# Fitting a nanobody to the strand edge and helix of HPr

How do you grip a surface made largely of glutamates, amides and exposed backbone? Such groups are comfortable in water, so a binder that covers them has to replace the hydrogen bonds it takes away. That is the problem at this site on the bacterial phosphocarrier protein HPr, where a β-strand runs beside a helix.

Target sequence: MSYTFEAVIKNKLGIHARIAALLVKTVNKYDAEAYIVFHGDKVNIKHLIDVISLSITQNSVVEINIYGKEAAQCSEELQQLIENSFGEMS

Starting nanobody (VHH) sequence: QVQLQESGGGLVQPGGSLRLSCAASGSVDRIKMMGWYRQVPGKERELVATIASEVNKLFADSARGRFTISRGNAKNTVYLQMNNLKPEDTAVYYCWSSERGRITDKTWGQGTQVTVSS

Numbering is sequential along each chain and follows no antibody scheme. All structures and binding effects here come from computation, and none has been measured.

In the starting model, the nanobody's CDR2 and adjoining framework pair with the backbone of HPr's strand, from Ser2 to Val8. CDR1, CDR2 and CDR3 also reach the helix, around target residues Glu76, Gln79, Gln80 and Glu83. Each candidate is made from the best design so far, the current lead, and compared with it.

## CDR2 and the contact with Glu76

The first candidate carries N56F, and predicted binding is much weaker. The binder's Asn56 sits between strand and helix, resting against HPr's Ala7 and Gln79 while hydrogen bonding to Gln79 and Glu83. Phenylalanine is larger and has no polar group to offer, which probably explains why the complex can no longer be modelled with confidence.

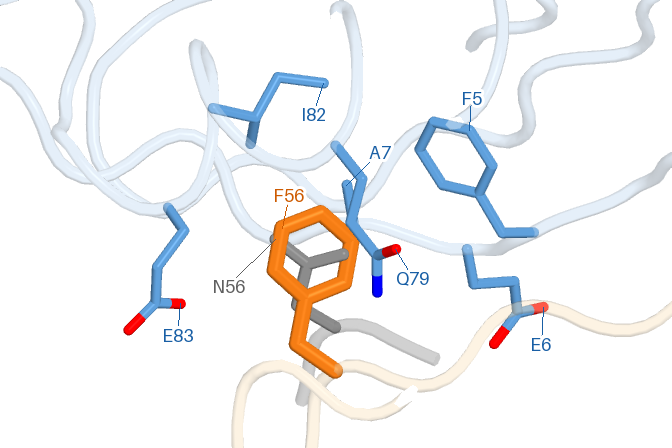
N56F near HPr's Ala7, Gln79 and Glu83, with the old side chain gray, the new one orange and target residues blue. Dashes in these pictures mark polar contacts in a single prediction; the text counts only contacts that most of the models share.

Next door, K57I is predicted to be very harmful. The binder's Lys57 pairs with target Glu6 through the backbone, which isoleucine could do in principle, yet the variant finds no dependable placement. The contacts do not explain this result.

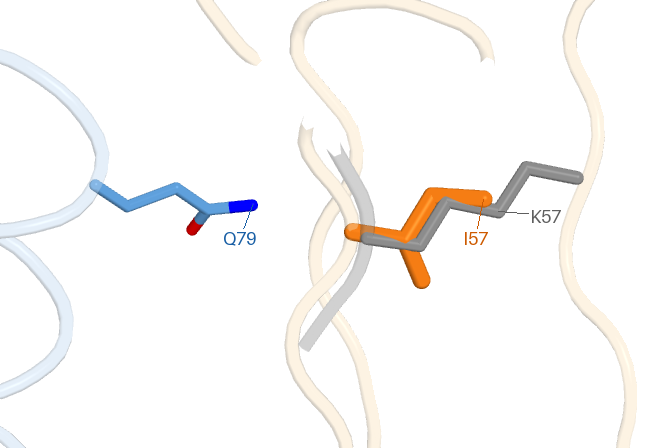
K57I overlaid on the earlier design's pose, with HPr's Gln79.

With T50I, computed binding goes down sharply. The binder's Thr50 lies against target Gln79 and hydrogen bonds to it through the backbone. Isoleucine keeps the branched shape but trades a hydroxyl for a larger, greasy group. The resulting model is unreliable, so poor tolerance of that group beside the glutamine is only an inference.

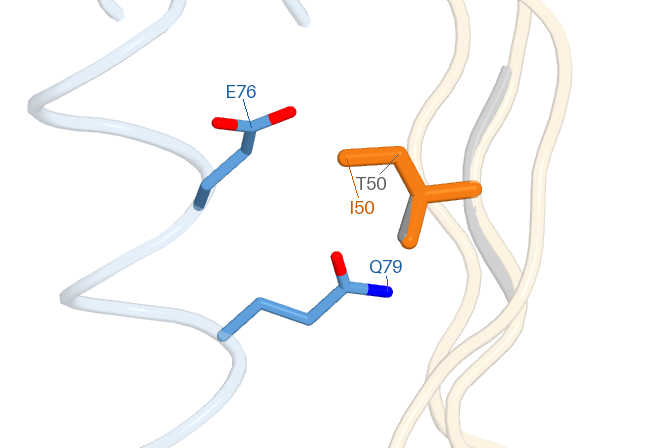
T50I superimposed on the earlier pose, near HPr's Glu76 and Gln79.

In CDR3, K106Y leaves predicted binding far weaker. The binder's Lys106 forms a salt bridge with Glu76 on the target helix. Tyrosine can donate a hydrogen bond but cannot balance the charge, a likely reason that no convincing complex emerges.

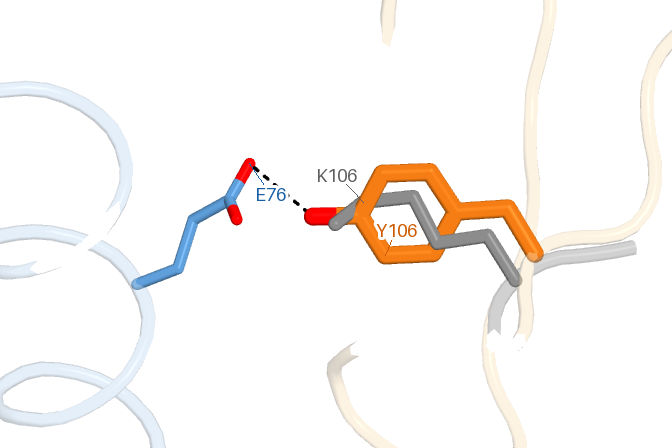
K106Y beside HPr's Glu76.

L58E is also predicted to be severely harmful. The binder's Leu58 nestles against target Tyr3, Phe5 and Ser75, a largely nonpolar patch between strand and helix. Glutamate there would probably have to shed water without gaining a countercharge, and the binder's position becomes uncertain. The starting design remains the current lead.

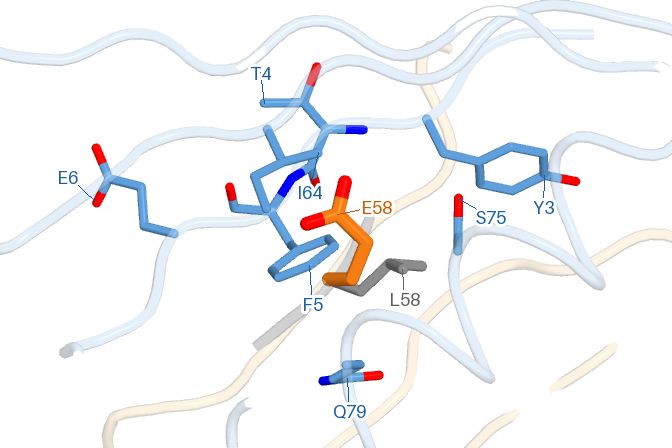
L58E laid onto the earlier pose, among HPr's Tyr3, Phe5, Ser75 and Gln79.

## The helix face from Gln73 to Glu83

The next candidate combines A52V with R102Q, and predicted binding is stronger. The binder's Val52 touches the same target residues as alanine did, Gln79 and Glu83, with more nonpolar surface to lay against their side chains. In CDR3, Arg102 only grazed target Gln80, and Gln102 has no lasting contact.

Elsewhere, the binder's Met33 gains packing against target Glu76, while the backbones of its Thr50 and Asn56 give up hydrogen bonds to Gln79. A snugger fit at position 52 is plausible, but neither substitution is tested alone, so neither can take the credit. Both carry forward in the current lead.

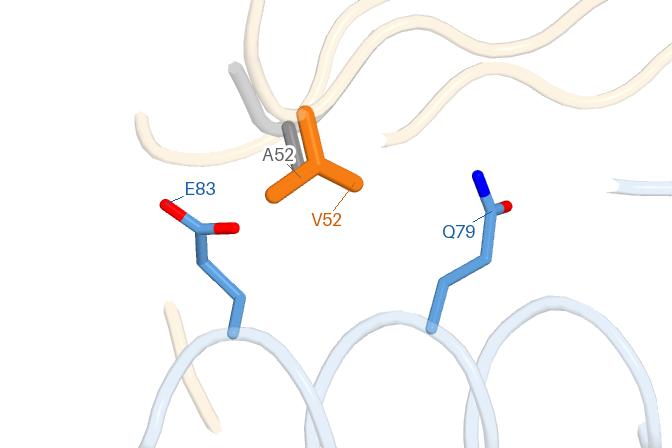
A52V next to HPr's Gln79 and Glu83.

When T50I returns together with G101Q, computed binding goes down steeply and no trustworthy pose is found. The binder's Thr50 had been leaning on target Gln79, and its Gly101 just brushed Gln80. Because T50I alone was already very damaging in the starting design, this candidate says little about glutamine at 101.

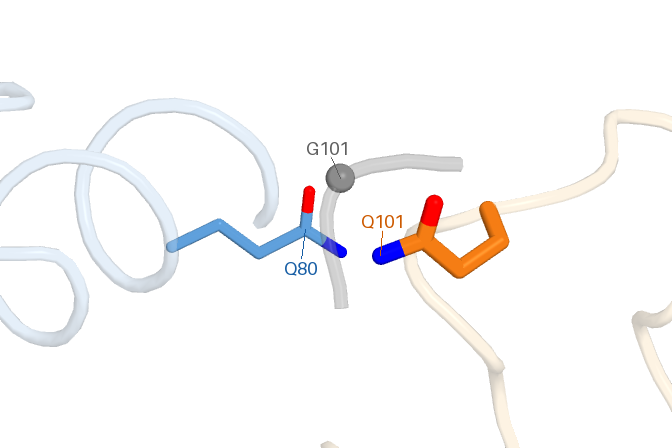
G101Q overlaid on the earlier pose, beside HPr's Gln80.

The CDR3 pair Q102K and I103L is predicted to be harmful. Neither binder residue has a steady target contact in the current lead. The new lysine finds no partner despite the acidic helix, and the leucine only skims target Gln73 and Glu76. Meanwhile, the binder's Asn56 loses its packing on Ala7, and Lys57 loses its backbone pairing with Glu6. The cost may therefore arise at the strand, well away from either substitution.

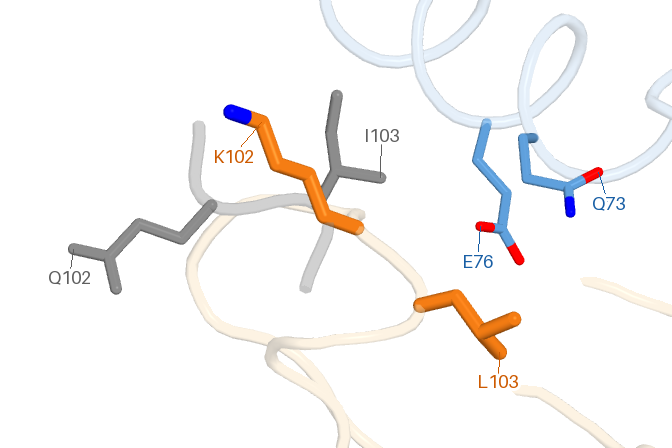
I103L and Q102K near HPr's Gln73 and Glu76, with the old binder laid onto the new pose.

G101N on its own gives weaker predicted binding. Like glycine, the asparagine makes only glancing contact with target Gln80. The binder's Ile103 picks up packing on Glu76, but the same contacts from Asn56 to Ala7 and from Lys57 to Glu6 disappear. Glycine may allow a loop shape that lets the binder sit well on helix and strand together.

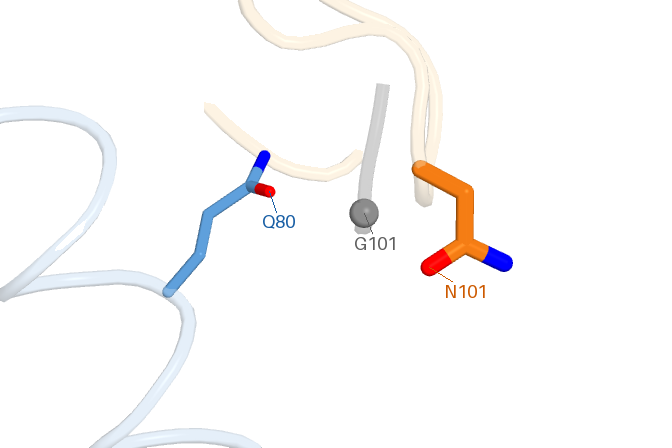
G101N beside HPr's Gln80.

For K106M, computed binding goes down a long way, and the pose is again doubtful. Methionine roughly preserves lysine's length and flexibility but cannot form its salt bridge to target Glu76. Taken with the tyrosine result, this suggests that position 106 needs the positive charge itself.

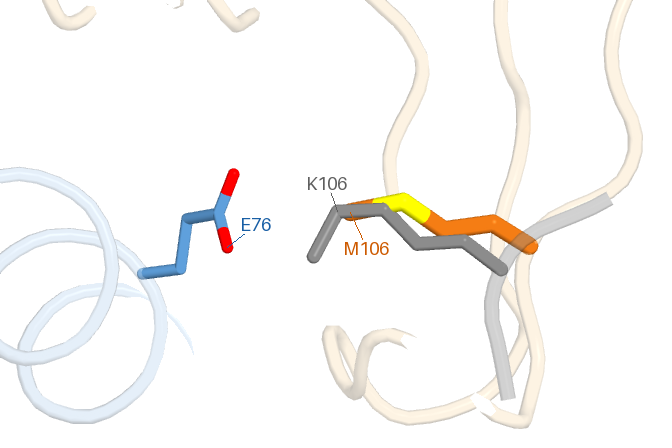
K106M with HPr's Glu76.

## Along the strand and beside Gln79

F59H is predicted to be harmful. The binder's Phe59 pairs with target Thr4 through the backbone, and histidine keeps that pairing. The contacts leave the decline unexplained, although the larger, less polar ring may better support the nanobody's own structure.

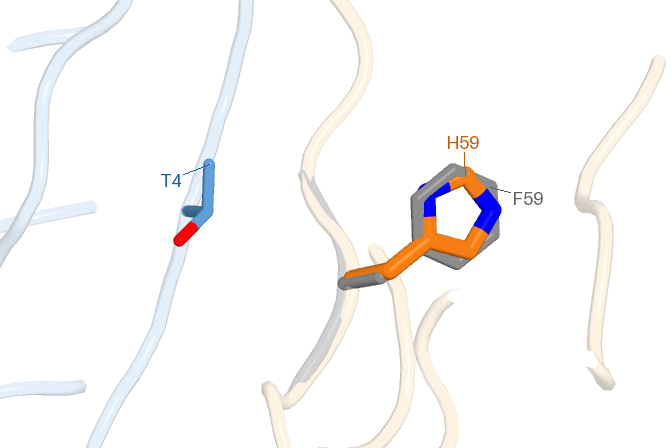
F59H alongside HPr's Thr4.

With N56P, predicted binding becomes much weaker, and the model gives no reliable arrangement of the two proteins. Proline removes the amide through which the binder's Asn56 bonds to target Gln79 and Glu83, and it also constrains the backbone. Since this small residue fares badly too, bulk alone is unlikely to account for the position's sensitivity.

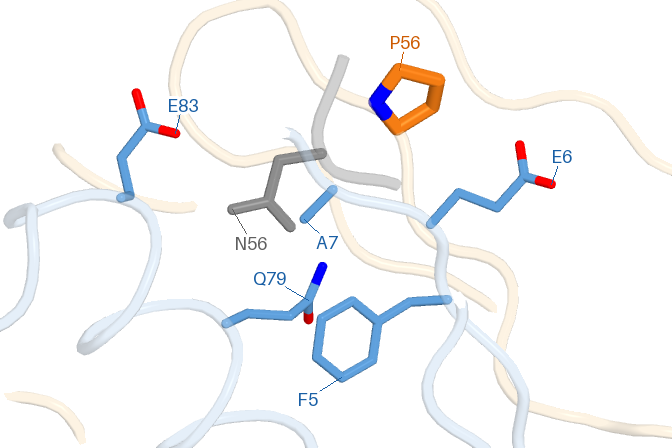
N56P superimposed on the earlier pose, near HPr's Ala7, Gln79 and Glu83.

Pairing N56Y with R100S sends computed binding far down, again without a credible pose. The binder's Arg100 has no steady target contact to lose, whereas Asn56 has its network with Ala7, Gln79 and Glu83. Tyrosine's hydroxyl lies too far out to mimic the short amide. Earlier results make position 56 the likelier cause, though the pair does not isolate it.

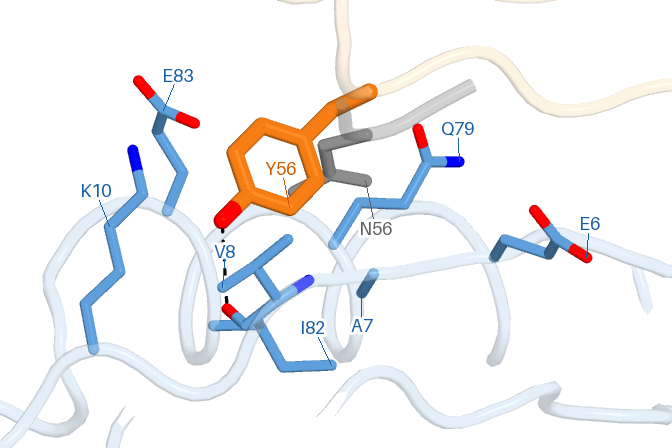
N56Y among HPr's Ala7, Val8, Gln79 and Glu83.

## CDR3 along the helix

R100E is predicted to be helpful. Where the binder's arginine had no persistent partner, Glu100 hydrogen bonds to target Asn84, whose amide can donate to a carboxylate. The binder's Lys32 also gains a hydrogen bond to Asn84, and Ile103 now rests on Glu76 and Gln80.

Net charge would be a poor guide here, since a positive residue turns negative next to an acidic helix. The gain seems to come from a specific local partner and better seating of the loops around it. This candidate becomes the current lead.

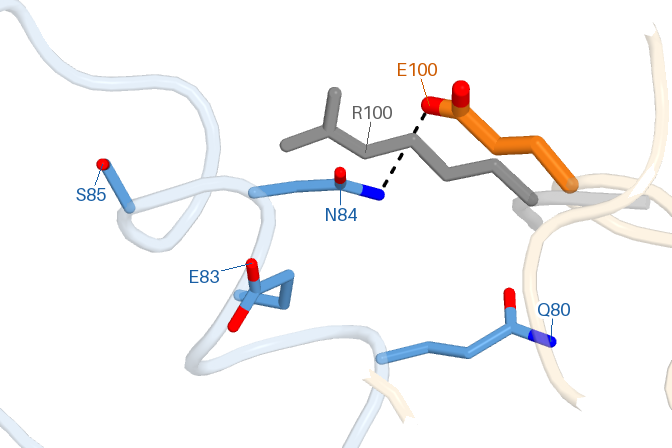
R100E near HPr's Gln80, Glu83 and Asn84.

With T104G, computed binding goes up. The binder's Thr104 had no steady hold on HPr, but the backbone of Gly104 hydrogen bonds to target Glu76. The backbone of Gln102 likewise gains a bond to Gln80. In exchange, the binder's Leu58 loses contact with Ser75, and Ile103 leaves Gln80 to lie across Gln73, Glu76 and Glu77.

Removing a branched side chain probably lets CDR3 turn its backbone toward the helix. Gly104 is kept in the current lead.

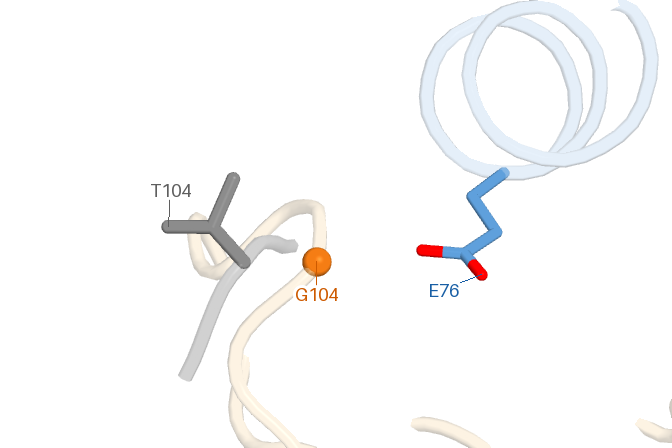
T104G beside HPr's Glu76.

## CDR2 and the flanking helix contacts

K57Y together with I103M makes predicted binding far weaker. The binder's Tyr57 keeps the backbone pairing with target Glu6 and adds both packing and a hydrogen bond there. Met103 retains contact with Glu76 and Glu77 but misses Gln73. The binder also loses the hydrogen bond from Ser53 to Glu83, and those from the backbones of Gly101 and Gln102 to Gln80.

The losses along the helix appear to outweigh the new strand contacts, but either substitution could be responsible.

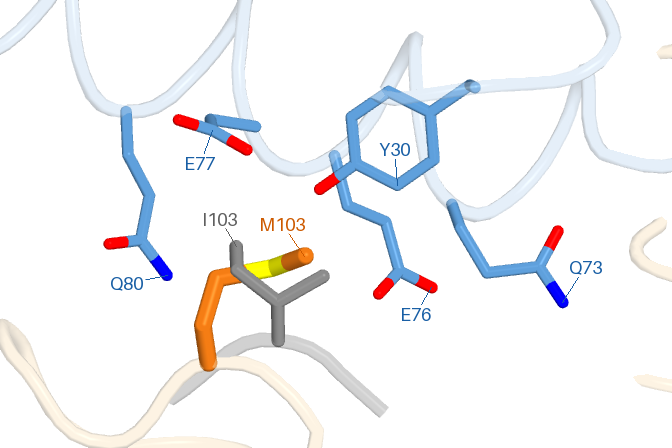
I103M with HPr's Gln73, Glu76, Glu77 and Gln80.

The combination of V52F and I103L is predicted to be very harmful. The binder's Phe52 reaches target Gln80 as well as Gln79 and Glu83. Leu103 stays on Glu76 and Glu77 but exchanges Gln73 for Gln80, and Leu58 regains Ser75. However, the binder's Lys32 comes off Glu83, and the backbone bonds from Gly101 and Gln102 to Gln80 vanish.

Both new side chains touch Gln80, so either may displace its polar partners. Extra packing does not seem to compensate.

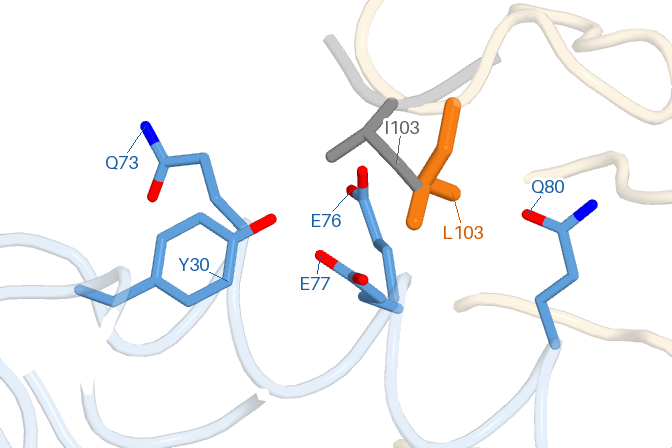
I103L near HPr's Gln73, Glu76, Glu77 and Gln80.

With S53W and N56D, computed binding goes down heavily, and the binder cannot be placed with confidence. Its Ser53 and Asn56 both hydrogen bond to target Glu83 in the current lead. Tryptophan replaces a small hydroxyl with a bulky ring, while aspartate keeps asparagine's shape but loses its donor group and brings negative charge toward the glutamate. Either could be enough, and neither is kept.

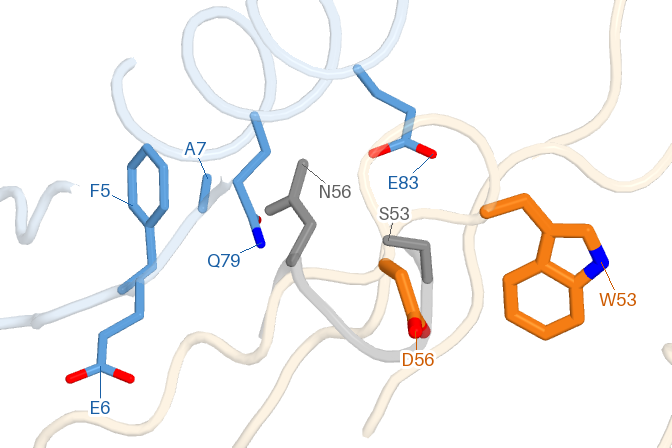
N56D and S53W overlaid on the earlier pose, near HPr's Ala7, Gln79 and Glu83.

## What this HPr surface wants

The best design overall carries A52V, R100E, R102Q and T104G. Its predicted binding is much stronger than that of the starting nanobody, and its interface is modelled with confidence.

Final nanobody sequence: QVQLQESGGGLVQPGGSLRLSCAASGSVDRIKMMGWYRQVPGKERELVATIVSEVNKLFADSARGRFTISRGNAKNTVYLQMNNLKPEDTAVYYCWSSEEGQIGDKTWGQGTQVTVSS

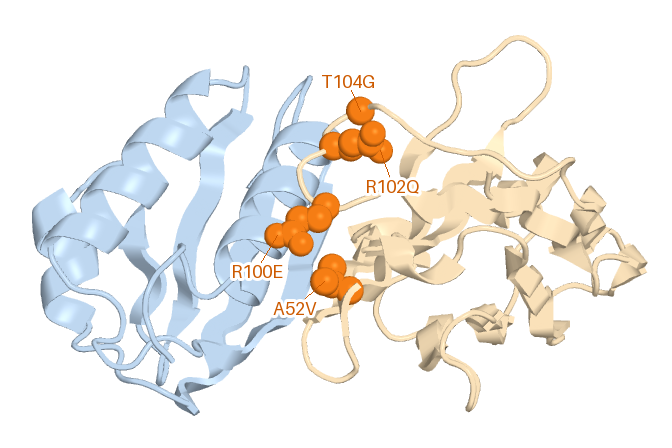
The whole final complex, with HPr pale blue, the nanobody pale orange and the side chains that differ from the start as orange spheres.

Along the strand, the predictions favor backbone pairing from binder positions 57, 59 and 61 to target Glu6, Thr4 and Ser2. Keep Lys57 and Phe59, even though their contacts do not show why those side chains matter. Between strand and helix, keep nonpolar Leu58 against target Tyr3 and Phe5, and the short, neutral amide of Asn56 bonded to Gln79 and Glu83.

On the helix, the models prefer small Thr50 against target Gln79, positive Lys106 for Glu76, and Glu100 as an acceptor for Asn84. Glycines at binder positions 101 and 104 suit a CDR3 that presents its backbone to Gln80 and Glu76. Compact Val52, hydrogen-bonding Ser53, neutral Gln102 and branched Ile103 also belong to the favored arrangement, though these positions were only varied in combinations.

The predictions argue against putting charge on the aromatic patch, breaking the salt bridge to Glu76, and forcing larger side chains in around Gln79 and Gln80. Judge each new contact by whether the binder still holds both the strand and the helix.